Side-chain requirements of a helical minibinder for a bacterial nitroreductase

A site built largely from nonpolar side chains poses a problem of fit: a binder must cover its leucines, valines and tyrosine rings closely without burying polar groups that have no partner. The site considered here, formed from strands, loops and a helix, belongs to the oxygen-insensitive NADPH nitroreductase of Burkholderiaceae, and the binder is an 83-residue miniprotein. All structures and outcomes are computed, and no affinity measurement supports these predictions.

Target sequence: MNEIDIYVALPQGLYCYDTAHHRLIRKRASDMRNLTGYQDFVGLAPLDLIFVANYGRMTGLVPQQRGVFAAVSAGAIAQNVYLYCASAGLGTVVRGWLNHRALAEAMSLNEDEVPLLAQTVGFPLVAVTQ

Starting binder sequence: SSFADSPEGQALRTQFAQAQLYHAVLDLAMEEFIEYYEELAEEGEGEERENAERRAEQIKANLAREQRAFQGRVERYNEAMNS

In silico complex, binder last:
């Protein structure tokens, strides 16, 4: 949990969740959703979650184990988002095939921060005519 | 010892902490989404305005439903941990 930062990409900007103050802090004012491995779902009023490992906060693990533990943590969060969406009547898809370097650069991440997964959350297709 | 101190209670505590985290993030994200579409509706006309209004209302309805469902999870968690 502490090893993963959760970013939210919305049309109005990129935000990071601040656990200490329970708020979203806007990091950029641009729509970054096209960098998360976008496919057909992104244009249908979605948001993207981006799970970023902070290896600098994983000092209790030997370096060789940090990648596996971070991936397990990100996967657990992603699974809980699937459950949330099922409960809330939302659609979601996780993506692991990211251009990690391009995403990290666009998000101004430092060398300890690695984007592991992105997860699109959006509405199931509904009849918009009525 | 109580259920809260059992291995099952410890596992439930961990699950619930994760649920609180992602629920908090999604609630805040949906609130920002509502504001975006409401502003878009205020600035738009015709079909663009109507679409933005519809999306804002959809998000509001989903958020309210999820908040009610999560409150039920909070109540069940508290009952289990106090048993």
């Amino acid at each position: 949990m502490n090893e993963i930062d959760i970013y939210v990409a919305l049309p109005q900007g990129l935000y990071c969740y601040d656990t200490a103050h329970h708020r979203l802090i806007r990091k950029r004012a641009s729509d970054m959703r096209n960098l998360t491995g976008y496919q057909d779902f992104v244009g249908l009023a979605p948001l993207d979650l981006i799970f970023v490992a902070n290896y600098g906060r994983m000092t209790g693990l030997v370096p060789q184990q940090r990648g596996v533990f971070a991936a397990v943590s990100a996967g657990a969060i992603a699974q809980n988002v699937y459950l949330y969406c099922a409960s809330a009547g939302l659609g979601t898809v996780v993506r692991g095939w990211l251009n990690h370097r391009a995403l990290a650069e666009a998000m101004s991440l430092n060398e300890d921060e690695v984007p592991l997964l992105a997860q699109t959350v959006g509405f199931p297709l509904v009849a918009v005519t009525q | 010892s109580s259920f809260a101190d059992s291995p099952e209670g410890q596992a439930l505590r961990t699950q619930f902490a994760q649920a609180q985290l992602y629920h908090a993030v999604l609630d805040l994200a949906m609130e920002e989404f509502i504001e975006y579409y409401e502003e878009l509706a205020e600035e738009g006309e015709g079909e663009e305005r109507e679409n933005a209004e519809r999306r804002a209302e959809q998000i509001k309805a989903n958020l309210a439903r999820e908040q009610r469902a999560f409150q039920g999870r909070v109540e069940r968690y508290n009952e289990a941990m106090n048993s």

In the starting model, the binder's first helix runs from target I6 and Y17 to the loop at P11 and Q12, also touching N80 and Y84 on the target helix. Its second helix meets target Y84, A88 and F123. Every mutation is in the binder, and each mutant is made from, and compared with, the running best.

The first mutant, E32D, scores far below the starting design. Binder E32 packs against target L10 and forms a backbone hydrogen bond with Q12, whereas the mutant cannot be placed reliably on the target. Aspartate keeps the charge but is one methylene shorter, which suggests that the length of the side chain matters here.

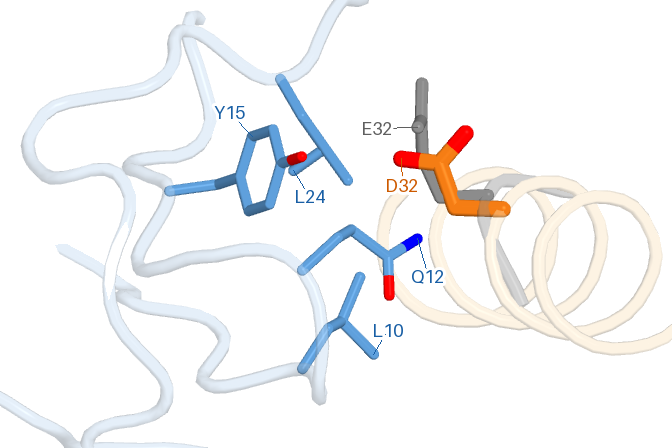
E32D near target L10, Q12, Y15 and L24, with the old side chain in gray, the new in orange and target residues in blue. The close-ups each come from a single predicted structure, whose polar contacts are dashed; the text follows the consensus of the predictions, so the two can differ.

With L26A+N62D, the modelled interface deteriorates sharply. Binder L26 rests on target L49 and Y84, and binder N62 on F123, but the mutant has no dependable docked structure. Alanine removes nonpolar bulk and aspartate brings a charge toward an aromatic ring, so either could be responsible.

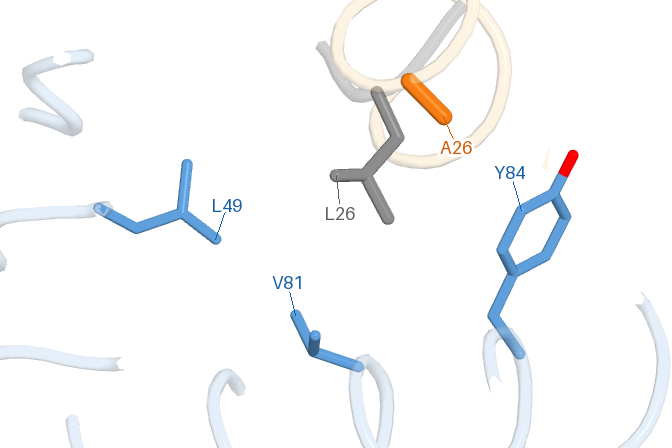
L26A with target L49, V81 and Y84.

R55Y ranks level with the starting design and is not kept. Binder R55 only grazes target L44 and A45, while tyrosine packs against L44. Settling a ring on this leucine brings no evident net gain.

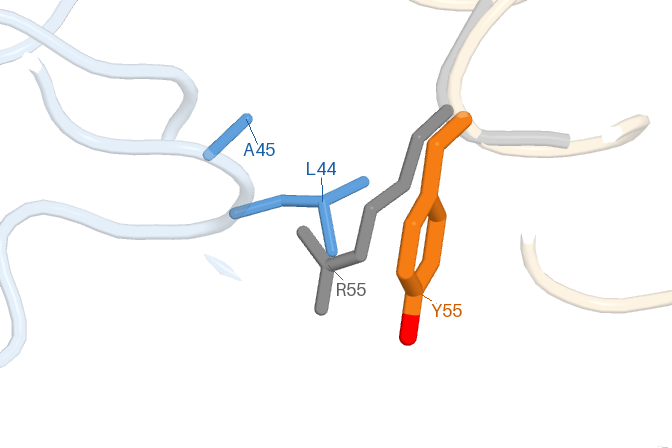
R55Y with target L44 and A45.

H23V+E66I also leaves the ranking essentially unchanged and is set aside. Valine at binder position 23 retains the histidine's contact with target Y84, and isoleucine at 66 keeps A88 while exchanging Y84 for L90. Binder N62 gains target L90, but binder L26 loses L49 and Y84, and binder M30 loses L47. The gains and losses may simply cancel.

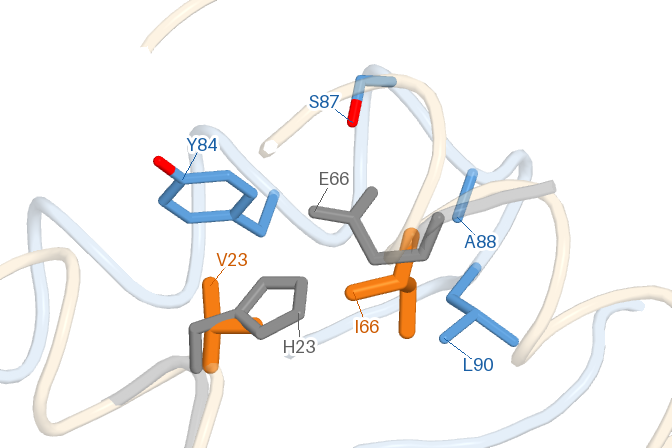
H23V+E66I with target Y84, S87, A88 and L90.

D27K+Q58R is predicted to diminish binding. Binder D27 and Q58 make only glancing contact with target Y84 and F123, respectively, yet the mutant's placement becomes uncertain. Both mutations add positive charge, although the original contacts are too slight to explain the result.

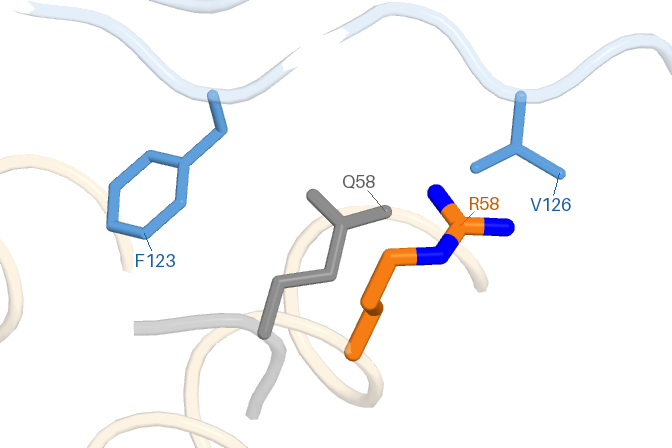
Q58R with target F123 and V126.

L21T scores far above the starting design and becomes the running best. Binder L21 packs against target I6 and Y17, whereas the smaller, polar threonine makes no persistent contact. Elsewhere, binder Y22 gains target I6, binder M30 gains Y84, and binder D27 forms a hydrogen bond to Y84, although binder F33 loses A45. Removing the leucine plausibly lets the helix settle so that other side chains fit better.

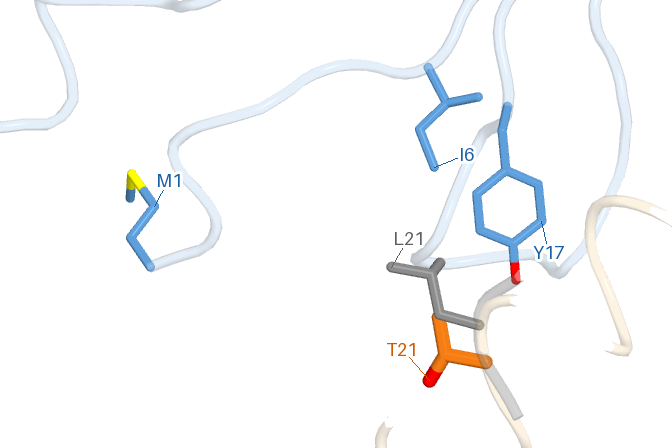
L21T with target M1, I6 and Y17.

On this background, A24G ranks much lower. Binder A24 merely brushes target H22, and glycine brushes H22 and Y17. Binder Y22 loses target I6 and I77, and binder L26 loses L49, despite new contacts from binder F33 and Y37 to A45 and a hydrogen bond from binder E66 to S87. Glycine is a poor helix former and may loosen this stretch.

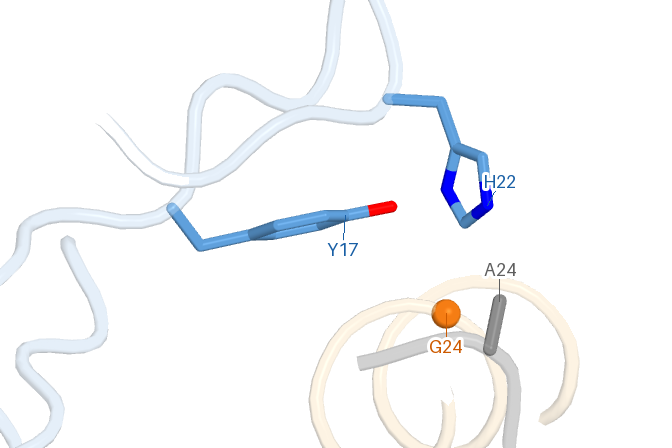
A24G with target Y17 and H22.

For V25F+N62L, predicted binding is weaker. Phenylalanine at binder position 25 keeps the valine's partners, target I6 and Y17, and adds V8, L24 and L49. Leucine at 62 still touches target L90 and F123 but gives up A88, including the backbone hydrogen bond that asparagine makes in the running best. Binder L26 trades target L49 for V81, and binder R65 leaves S87 and A88. Crowding by the ring or loss of the polar bond could account for the decline.

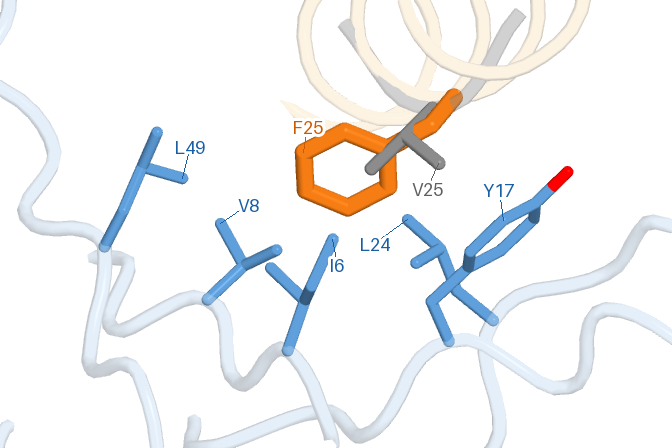
V25F with target I6, V8, Y17, L24 and L49.

Y22W+E32F falls far below the running best. Tryptophan at binder position 22 adds target V81 to the tyrosine's contacts with I6, I77 and N80. Phenylalanine at 32 retains target L10 and Y15 and gains L24, but the backbone hydrogen bond to Q12 disappears. So do the bond from binder D27 to target Y84 and the packing of binder L26 on L49 and A29 on V8. The larger rings may displace the helix, though their effects cannot be separated.

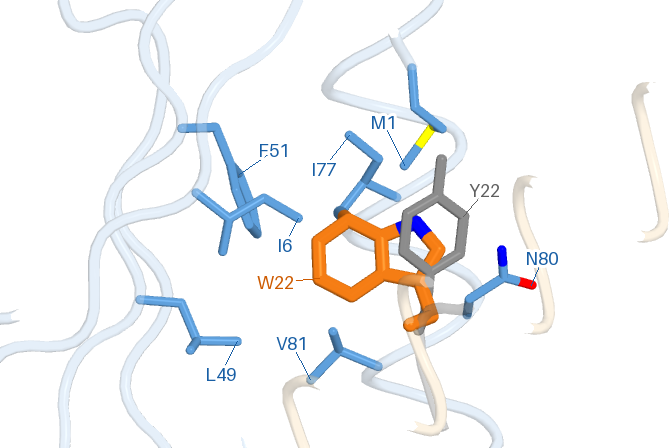
Y22W with target M1, I6, L49, F51, I77, N80 and V81.

The modelled interface deteriorates markedly with A24L+Y36H. Leucine at binder position 24 packs against target H22, which binder L28 then ceases to touch. Histidine at 36 lies against target P11 and Q12, as tyrosine does. The leucine may compete with its neighbour for space, or the smaller, more polar ring may cover the proline less well.

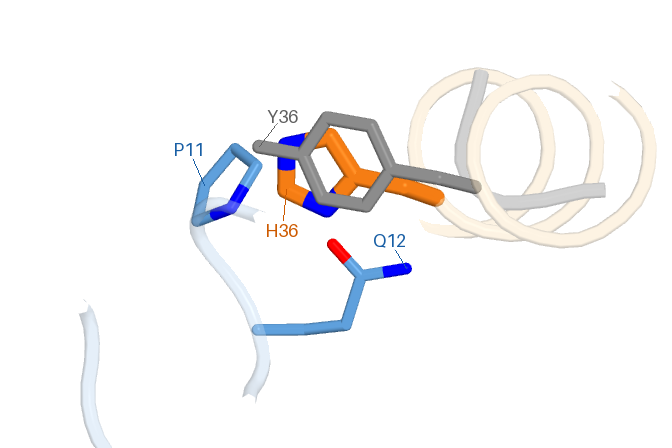
Y36H with target P11 and Q12.

R65Q scores about the same as the running best and is not adopted. Binder R65 packs against target S87 and A88, while glutamine keeps A88 and forms a hydrogen bond to the S87 backbone. The positive charge appears dispensable.

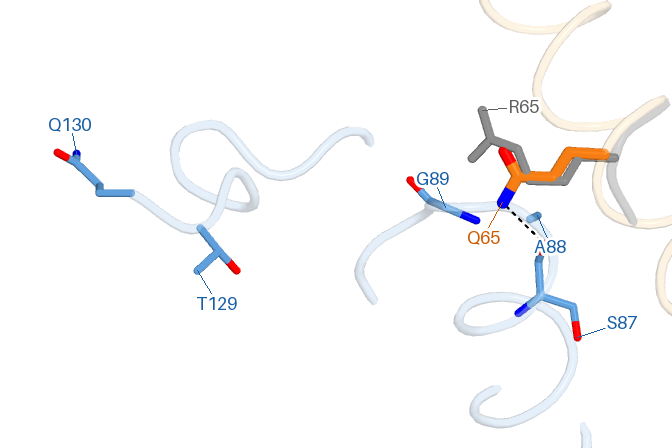
R65Q with target S87, A88, G89, T129 and Q130.

L28V is predicted to diminish binding greatly. Binder L28 spans target Y17, H22, R23 and L24, of which valine reaches only L24. Binder Y22 also loses target I6, binder L26 loses L49, and binder D27 loses its hydrogen bond to Y84. The shorter, β-branched side chain seems unable to fill a space that helps position the whole helix.

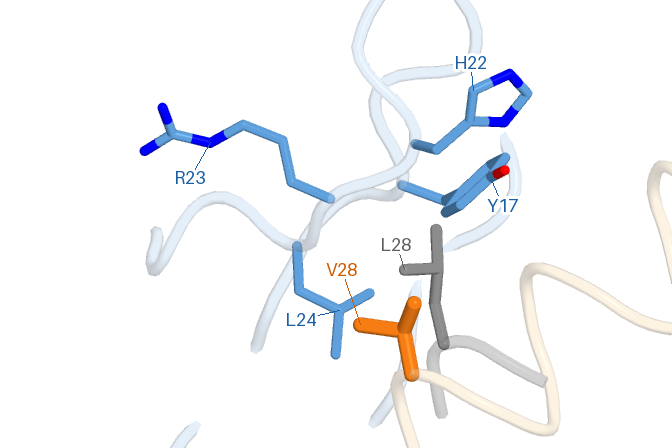
L28V with target Y17, H22, R23 and L24.

Y36F+R65W ranks far lower than the running best. Phenylalanine at binder position 36 keeps target P11 and Q12, and tryptophan at 65 touches A88 and G89 in place of S87 and A88. Further off, binder Y22 and V25 lose target I6 and binder L26 loses L49, while binder T21 gains Y17 and binder Y22 gains V81 and Y84. The first helix appears to be reseated, whether by the missing hydroxyl or by the bulky indole.

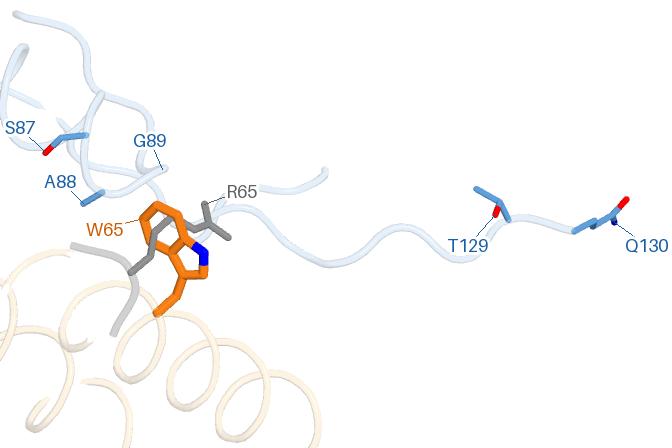
R65W with target S87, A88, G89, T129 and Q130.

With D27K alone, predicted binding is much weaker. The aspartate's hydrogen bond to target Y84 is lost, lysine finds no lasting partner, and the binder shifts on the target. Binder Y22 moves from target I6 and I77 to V81 and Y84, and binder V25 leaves I6. Lysine cannot accept a hydrogen bond from a tyrosine hydroxyl, which is a likely contributor. The charge reversal may matter too, since D27K+Q58R scores below a design that lacks this bond.

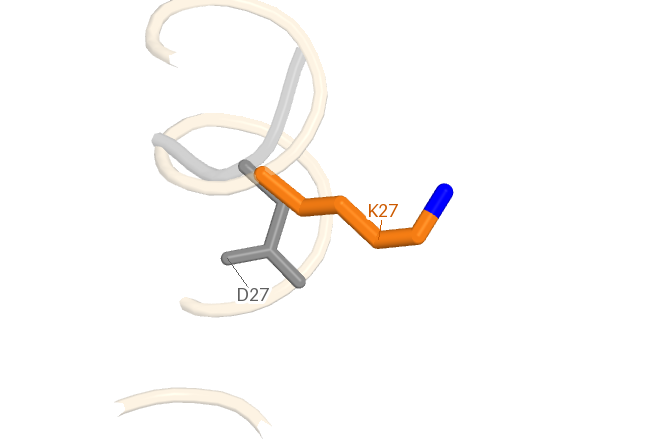
D27K, with the old binder laid onto the new pose and no target residue close enough to be drawn.

E32N+R55I scores well below the running best, by a large margin. Asparagine at binder position 32 preserves target L10 and the backbone hydrogen bond to Q12 but loses Y15. Isoleucine at 55 packs against target L44, as arginine does in the running best. Binder A29 loses target V8, while binder F33 gains A45. Given the result for E32D, the shortening at 32 is the likelier cause, though it is not isolated here.

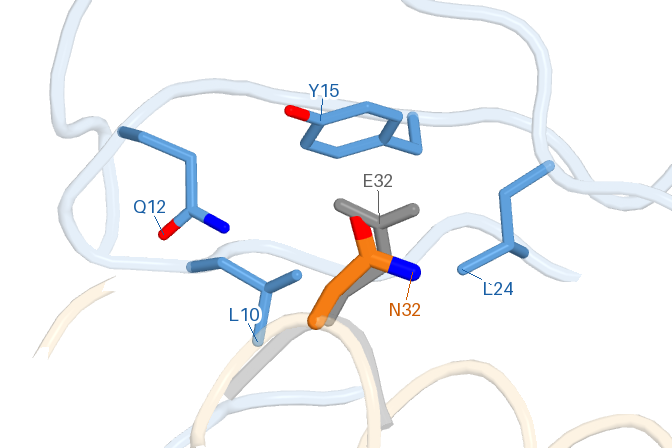
E32N with target L10, Q12, Y15 and L24.

Under Y22F, the modelled interface deteriorates severely. Binder Y22 touches target I6, I77 and N80, whereas phenylalanine touches N80 and V81. Binder L26 loses target L49, binder N62 loses L90, and the hydrogen bond from binder D27 to Y84 breaks. Although only a hydroxyl is removed, the ring seems to settle differently and disturb the surrounding packing.

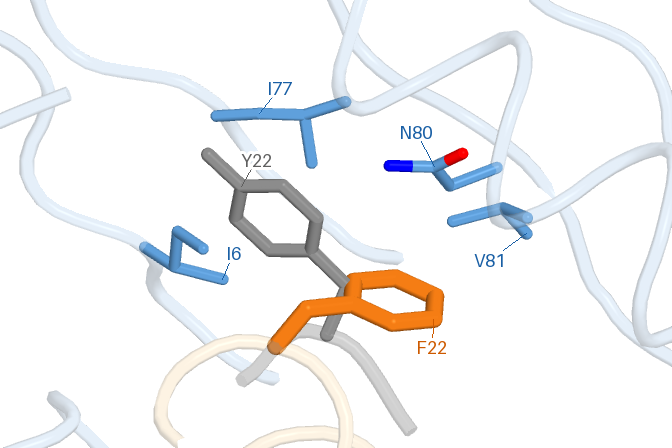
Y22F with target I6, I77, N80 and V81.

Y22M+A61E is predicted to boost binding and becomes the running best. Methionine at binder position 22 retains target I6, I77 and N80, while position 61 has no sustained target contact as alanine or glutamate. Binder L26 gains target V81 and binder F33 regains A45, although binder M30 loses Y84. A flexible side chain may fit here more easily than a ring, with no need for a hydroxyl, but glutamate could also contribute through the binder's own helix or charge.

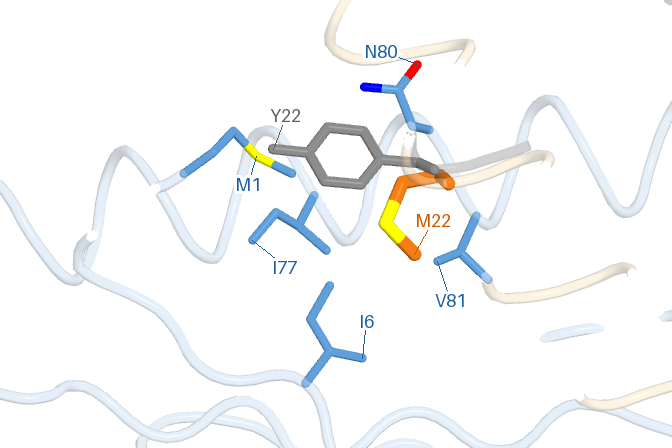
Y22M with target M1, I6, I77, N80 and V81.

The best design overall therefore carries L21T+Y22M+A61E. It ranks far above the starting design, and its interface is predicted with confidence.

Final binder sequence: SSFADSPEGQALRTQFAQAQTMHAVLDLAMEEFIEYYEELAEEGEGEERENAERRAEQIKENLAREQRAFQGRVERYNEAMNS

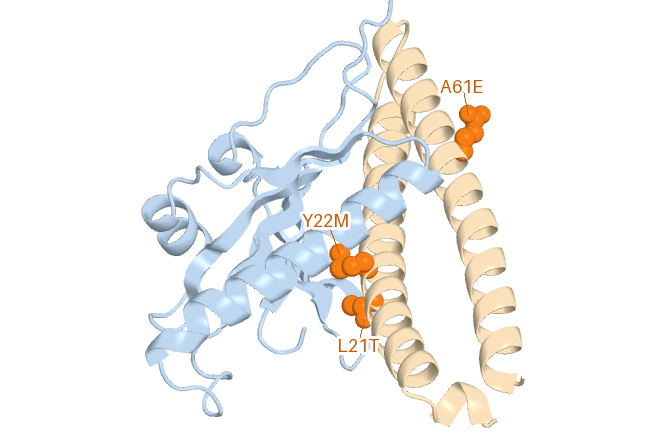
The final complex, with the target in pale blue, the binder in pale orange and side chains that differ from the start as orange spheres.

The predictions favor a binder whose first helix carries most of the interface. They prefer threonine to leucine at binder position 21, and at 22 a side chain that spans target I6, I77 and N80, as methionine does. They favor leucine at 28 against target Y17, R23 and L24, aspartate at 27 for the hydrogen bond to Y84, and full-length glutamate at 32 beside L10, Y15 and Q12. Binder V25, L26 and Y36 are worth retaining on target I6, L49 and P11, respectively, though they are changed only in paired mutations. The nonpolar contacts of binder A29 with target V8 and of binder F33 with L10 and P11 remain untested.

On the second helix, the models favor polar side chains at 62 and 65 that can bond to the backbone of target A88 and S87, while position 55 tolerates tyrosine. They disfavor glycine at 24, phenylalanine at 22, lysine at 27 and shorter side chains at 28 or 32. Added bulk also warrants caution, since mutants whose large rings touch more of the target can still rank lower, apparently by unseating their neighbours.